Interviewer: The target is the CRS1/YhbY domain protein from Candidatus Kinetoplastibacterium: MYNTKNTETKNQKHNKLKITSHKLKPIVTISYKGFTLPVHKEIDVALKAHELIKIKINKKEKIEREEIINKICNDLNCTLIKSIGRIIVIYRENIE

The starting antibody Fv, numbered sequentially along each chain, is: VH: QVQLQQSGAELVRPGTSVKISCKASGYILIDMQLGWVKQRPGHGLEWIGDIFTFSGKTNYNEKFKGKATLTADTSSSTAYMQLSSLTSEDSAVYFCATNHNGKMYWGQGTTLTVSS VL: DIQMTQSSSSFSVSLGDRTTITCKASEDIDYFLAWFQQKPGNAPRLLISGISNLQTGVPSRFSGSGSGKDYTLSITSLQTEDVATYYCQQRYKSSKTFGGGTKLEIK

Designer: Every structure and binding outcome here is computed, not measured.

Interviewer: The first candidate is heavy-chain D31G + light-chain Y31F. In CDR-H1, Asp31 grazes target Thr79; in CDR-L1, Tyr31 lies against target Phe35, Thr36, Leu37 and His40, with backbone hydrogen bonds. Is predicted binding worse than the start's?

Designer: No, it's better, and this becomes the template. Gly31 brushes target Thr79 and Leu80. Phe31 keeps the packing without the hydrogen bonds, suggesting that the ring matters more than the hydroxyl.

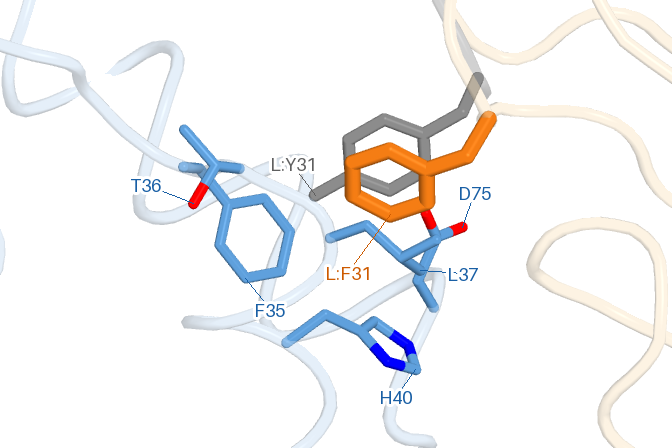
Light-chain Y31F by target Phe35, Thr36, Leu37 and His40, with the old side chain gray, the new orange and target residues blue. Dashes in these pictures mark polar contacts in a single prediction; the discussion ignores those that don't recur across predictions.

Interviewer: Heavy-chain Asp50, in CDR-H2, hydrogen-bonds to target Asn70, and light-chain Phe31 covers that Phe35 patch. Would heavy-chain D50K + light-chain F31Y make modelled binding worse or better?

Designer: Far worse, with no reliable pose. The start accommodates tyrosine, so I suspect the long, positive Lys50.

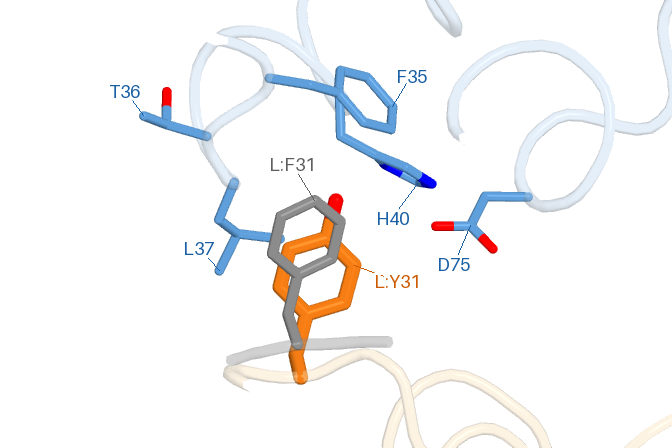
Light-chain F31Y by target Phe35, Thr36, Leu37 and His40.

Interviewer: Light-chain F31L + Y92F changes that same ring and CDR-L3's Tyr92, which skims target Lys71. Should we expect it to keep, gain or lose binding?

Designer: Likely to lose it heavily; no convincing complex emerges. Leucine may cover the patch poorly, though Tyr92's missing hydroxyl could also matter.

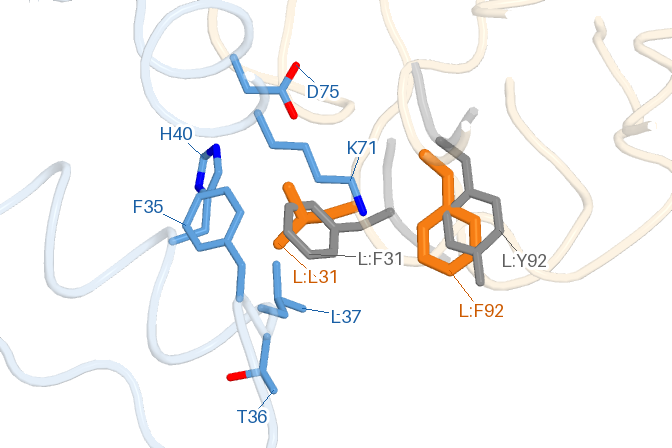
Light-chain F31L + Y92F by target Phe35, Leu37, His40 and Lys71.

Interviewer: Heavy-chain D50P + light-chain Y92L replaces the partners of target Asn70 and Lys71. Is it correct that this outperforms the template in prediction?

Designer: Incorrect; it underperforms badly, and its placement is uncertain. Proline cannot supply Asp50's side-chain hydrogen bond, which may contribute.

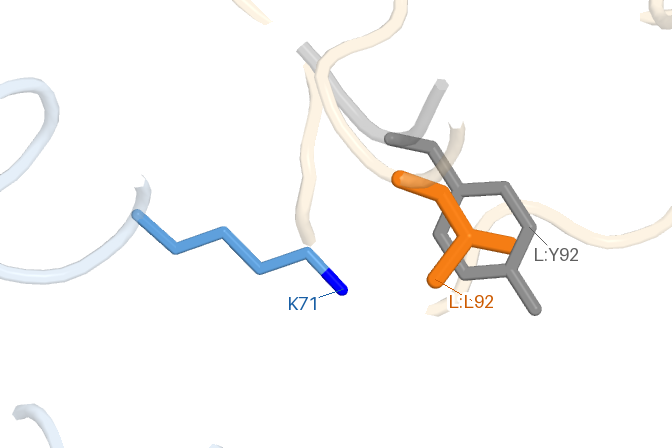
Light-chain Y92L by target Lys71.

Interviewer: Heavy-chain D50P + light-chain F32E also removes a CDR-L1 ring resting on target Phe35, Lys71 and Asp75. Does it sacrifice predicted strength?

Designer: Yes, severely, leaving no dependable pose. Glutamate could clash electrically with target Asp75, but Pro50 confounds that reading.

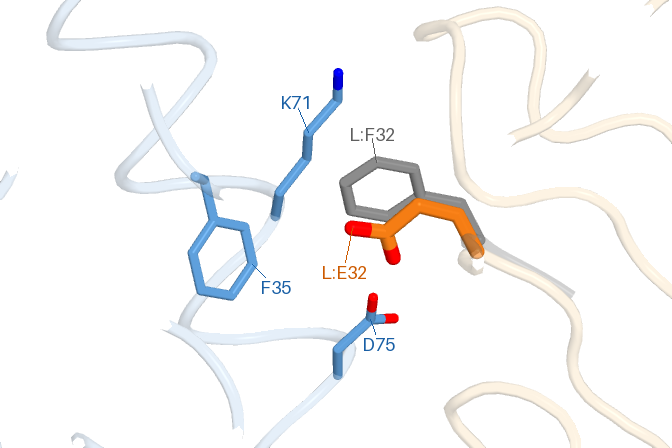
Light-chain F32E, laid onto the template's pose, by target Phe35, Lys71 and Asp75.

Interviewer: In heavy-chain K57R + light-chain F31V, CDR-H2's Lys57 leans on target Glu66, and Phe31 on the Phe35 patch. Is computed binding worse?

Designer: Yes, far worse, without a settled pose. Arginine preserves the charge, so the small valine seems the likelier cause.

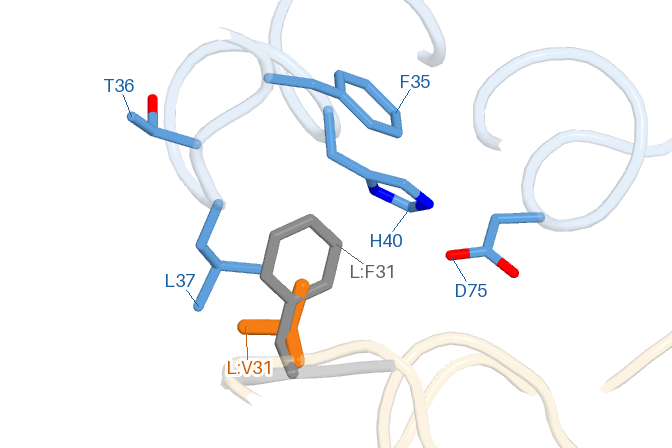
Light-chain F31V, laid onto the template's pose, by target Phe35, Leu37 and His40.

Interviewer: Heavy-chain D50S + F54L alters target Asn70's partner and a CDR-H2 ring that now lacks steady contact. Would predicted binding be worse or better?

Designer: Neither, so the template stays. Ser50 still hydrogen-bonds to Asn70, and Leu54 meets target Leu80. That bond apparently needs no negative charge.

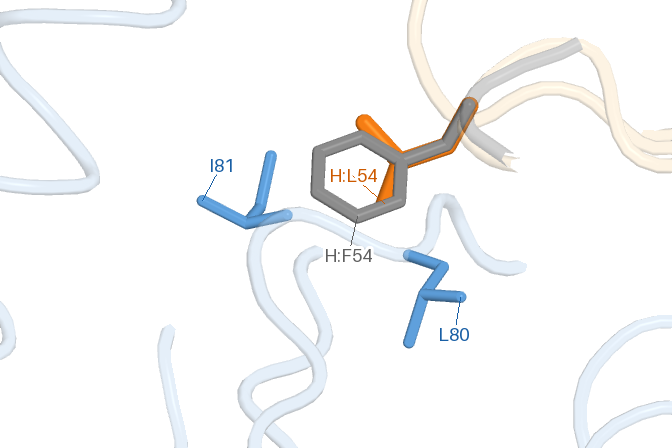
Heavy-chain F54L by target Leu80 and Ile81.

Interviewer: Heavy-chain F54I + S55L replaces CDR-H2 neighbours with no lasting hold on the target. Is it expected to keep, gain or lose binding?

Designer: Likely to gain greatly, and it becomes the template. Ile54 packs against target Leu80 and Lys82, and Leu55 against Ile69 and Leu80. Heavy-chain Gln33 also gains hydrogen bonds to the backbone of target Cys78 and Leu80. Together, the mutations probably bury a hydrophobic patch between helix and strand.

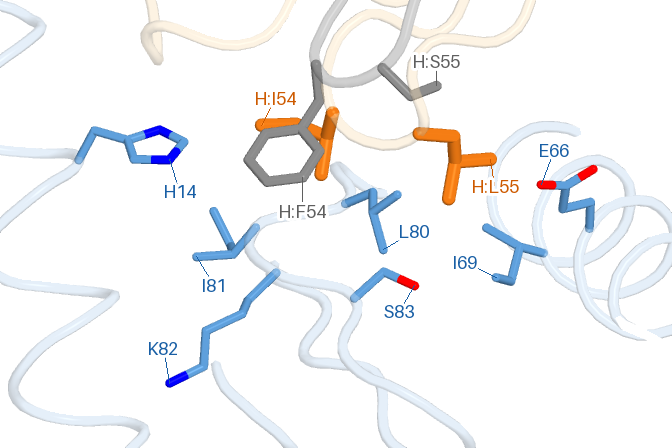
Heavy-chain F54I + S55L by target Ile69, Leu80 and Lys82.

Interviewer: Heavy-chain D50A + light-chain F32S trims the bond donor's partner at target Asn70 and the ring on target Phe35 and Lys71. Does it outperform the template in the models?

Designer: No, it falls far short, with no trustworthy arrangement. Alanine cannot make the hydrogen bond and serine offers little packing; either could be responsible.

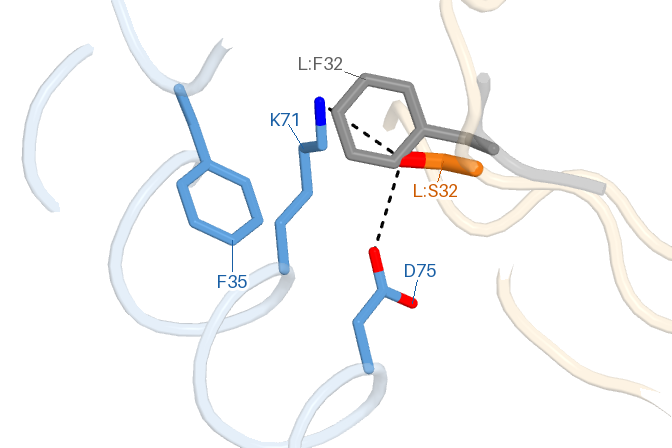
Light-chain F32S by target Phe35, Lys71 and Asp75.

Interviewer: In heavy-chain K103H + light-chain Y92W, CDR-H3's Lys103 grazes target Asn77, while Tyr92's backbone bonds to target Lys71. Is predicted strength sacrificed?

Designer: Yes. Trp92 keeps that bond and His103 only brushes target Asn77 and Ile95, but heavy-chain Gln33 loses its bonds to the target backbone. The local contacts don't explain why.

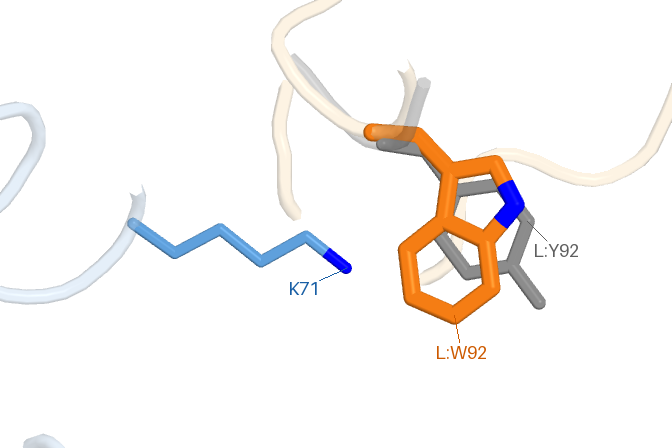
Light-chain Y92W by target Lys71.

Interviewer: Consider heavy-chain F52V + I54K. In CDR-H2, Phe52 rests on target Asn70 and Cys73, and Ile54 on Leu80 and Lys82. Is modelled binding worse?

Designer: Yes, far worse. Val52 hardly reaches the target, Lys54 nears target Lys18, and heavy-chain Gln33's bonds disappear. Lost packing and charge repulsion plausibly combine.

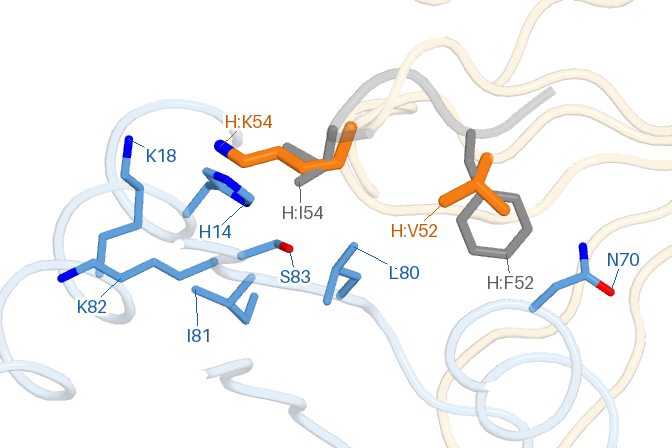
Heavy-chain F52V + I54K by target Lys18, Asn70, Leu80 and Lys82.

Interviewer: Heavy-chain Gly31 skims target His14, and CDR-H3's His100 skims target Asn77 and Thr79. Would G31P + H100A make predicted binding worse or better?

Designer: Better, giving a new template. Pro31 packs against target His14 and Thr79, while Ala100 remains peripheral. Heavy-chain Asn99 and light-chain Lys96 gain hydrogen bonds to target Asn74, although heavy-chain Asn101 releases Glu93. Proline may stiffen its loop and alanine make room, but neither is tested alone.

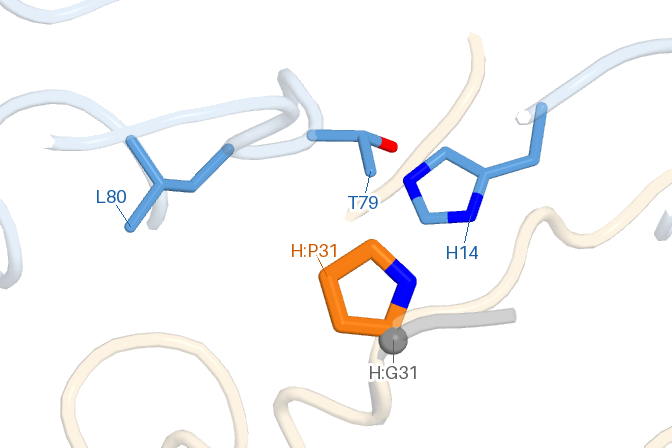
Heavy-chain G31P by target His14, Thr79 and Leu80.

Interviewer: In heavy-chain Y27W + light-chain T56F, CDR-H1's Tyr27 grazes target Lys10, and CDR-L2's Thr56 has no regular contact. Should binding be kept, gained or lost?

Designer: Likely kept, and the template stands. Trp27 reaches target Lys13 and Tyr91, while Phe56 finds no partner. Extra contact here seems to add little.

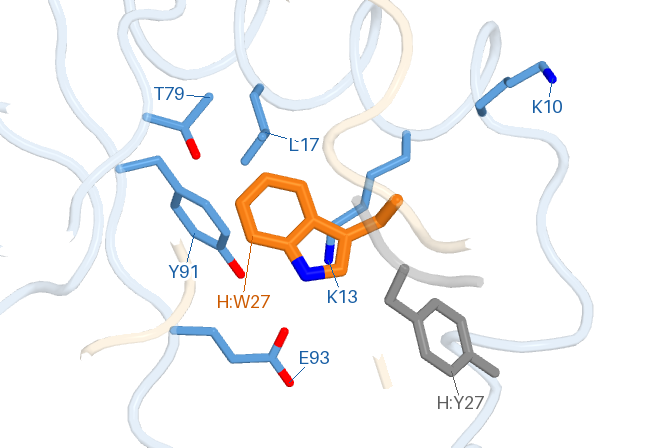
Heavy-chain Y27W by target Lys10, Lys13 and Tyr91.

Interviewer: Take heavy-chain A100I + light-chain R91K. Ala100 brushes target Asn77 and Thr79; CDR-L3's Arg91 bonds to target Asn74's backbone and salt-bridges Asp75. Is it predicted to outperform the template?

Designer: No, it underperforms greatly. Lys91 makes neither bond, Ile100 only skims Asn77, and heavy-chain Asn99 loosens from Asn74. Arginine's reach and branched tip probably matter beyond charge, though isoleucine may contribute.

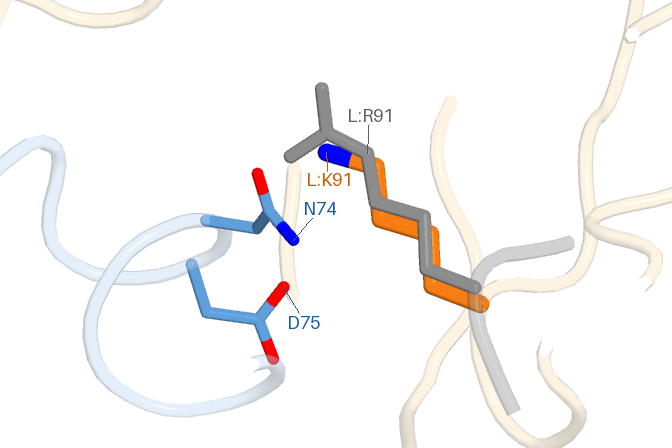
Light-chain R91K by target Asn74 and Asp75.

Interviewer: Heavy-chain Asn101 and Gly102, in CDR-H3, both bond to target Asn77 through their backbones. Does N101H + G102D sacrifice computed strength?

Designer: Yes, heavily. His101 meets target Ile95 and Asp102 bonds to Asn77, but the pose shifts, and heavy-chain Gln33 and Asp50 lose their hydrogen bonds. The loop may need glycine's backbone freedom.

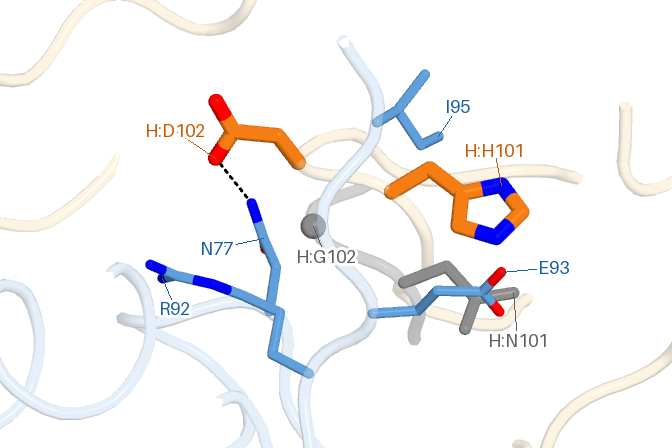
Heavy-chain N101H + G102D by target Asn77, Arg92, Glu93 and Ile95.

Interviewer: Heavy-chain N99W + N101K replaces CDR-H3's Asn99, hydrogen-bonded to target Asn74 and Asn77, and Asn101, backbone-paired with Asn77. Is predicted binding worse?

Designer: Yes, much worse. Trp99 lies against target Asn77 and Arg92, and Lys101 against Glu93. The antibody shifts and heavy-chain Gln33's bonds break, suggesting that bulk cannot replace this polar network.

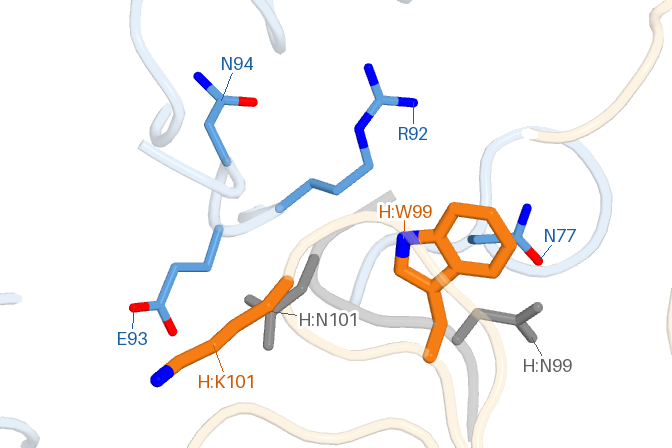
Heavy-chain N99W + N101K by target Asn77, Arg92 and Glu93, with the old binder laid onto the new pose.

Interviewer: Heavy-chain Ile28, in CDR-H1, has no stable contact, and Lys103 grazes target Asn77. Would I28P + K103G make modelled binding worse or better?

Designer: Neither, so it isn't adopted. Pro28 meets target Glu93 and Gly103 still skims Asn77, while heavy-chain Pro31 leaves target His14. Gains and losses appear to cancel.

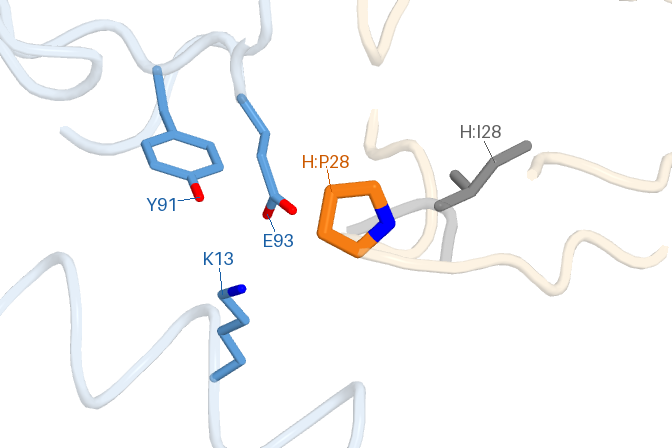
Heavy-chain I28P by target Lys13, Tyr91 and Glu93, with the old binder laid onto the new pose.

Interviewer: In heavy-chain G26S + I54V, CDR-H1's Gly26 brushes target Lys10, and Ile54 sits on target Leu80. Is binding expected to be kept, gained or lost?

Designer: Likely kept, leaving the template unchanged. Ser26 stays marginal, and Val54 contacts target Leu80, Ile81 and Lys82. A smaller aliphatic side chain seems sufficient.

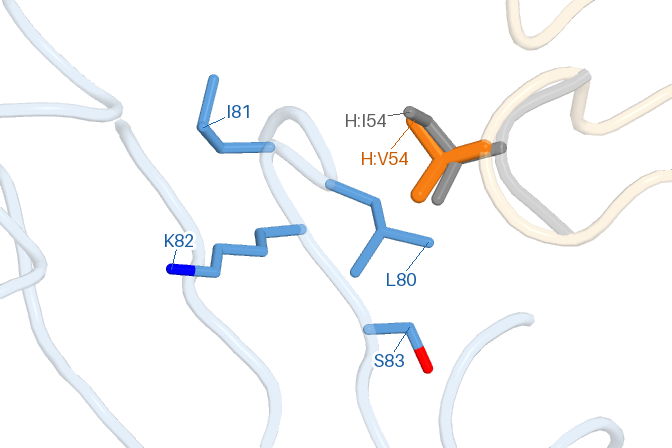
Heavy-chain I54V by target Leu80, Ile81 and Lys82.

Interviewer: Which design is best overall?

Designer: The one with heavy-chain D31P + F54I + S55L + H100A and light-chain Y31F, predicted to bind far better than the start: VH: QVQLQQSGAELVRPGTSVKISCKASGYILIPMQLGWVKQRPGHGLEWIGDIFTILGKTNYNEKFKGKATLTADTSSSTAYMQLSSLTSEDSAVYFCATNANGKMYWGQGTTLTVSS VL: DIQMTQSSSSFSVSLGDRTTITCKASEDIDFFLAWFQQKPGNAPRLLISGISNLQTGVPSRFSGSGSGKDYTLSITSLQTEDVATYYCQQRYKSSKTFGGGTKLEIK

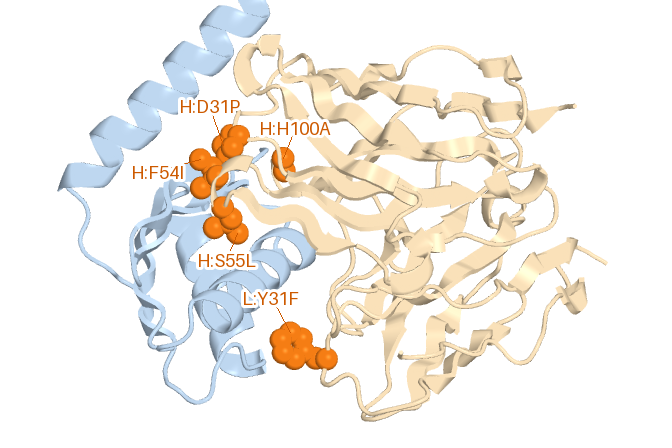
The final complex, with target pale blue, binder pale orange and side chains differing from the start as orange spheres.

Interviewer: What does this target want from a binder?

Designer: The predictions favor hydrophobic packing around a polar centre. Aliphatic side chains at heavy-chain 54 and 55 cover target Leu80 and Ile69, heavy-chain Phe52 covers Cys73, and Pro31 fits against His14 and Thr79. Light-chain rings at 31 and 32 suit the surface around target Phe35.

In the centre, they favor aspartate or serine at heavy-chain 50 for target Asn70, heavy-chain Asn99, Asn101 and Gly102 for Asn74 and Asn77, and light-chain Arg91 for Asp75. Heavy-chain Gln33 should keep its bonds to the target backbone.

They discourage shrinking those rings, placing lysine at heavy-chain 54, or crowding CDR-H3. Since the mutations come in pairs, each single-position preference remains an inference.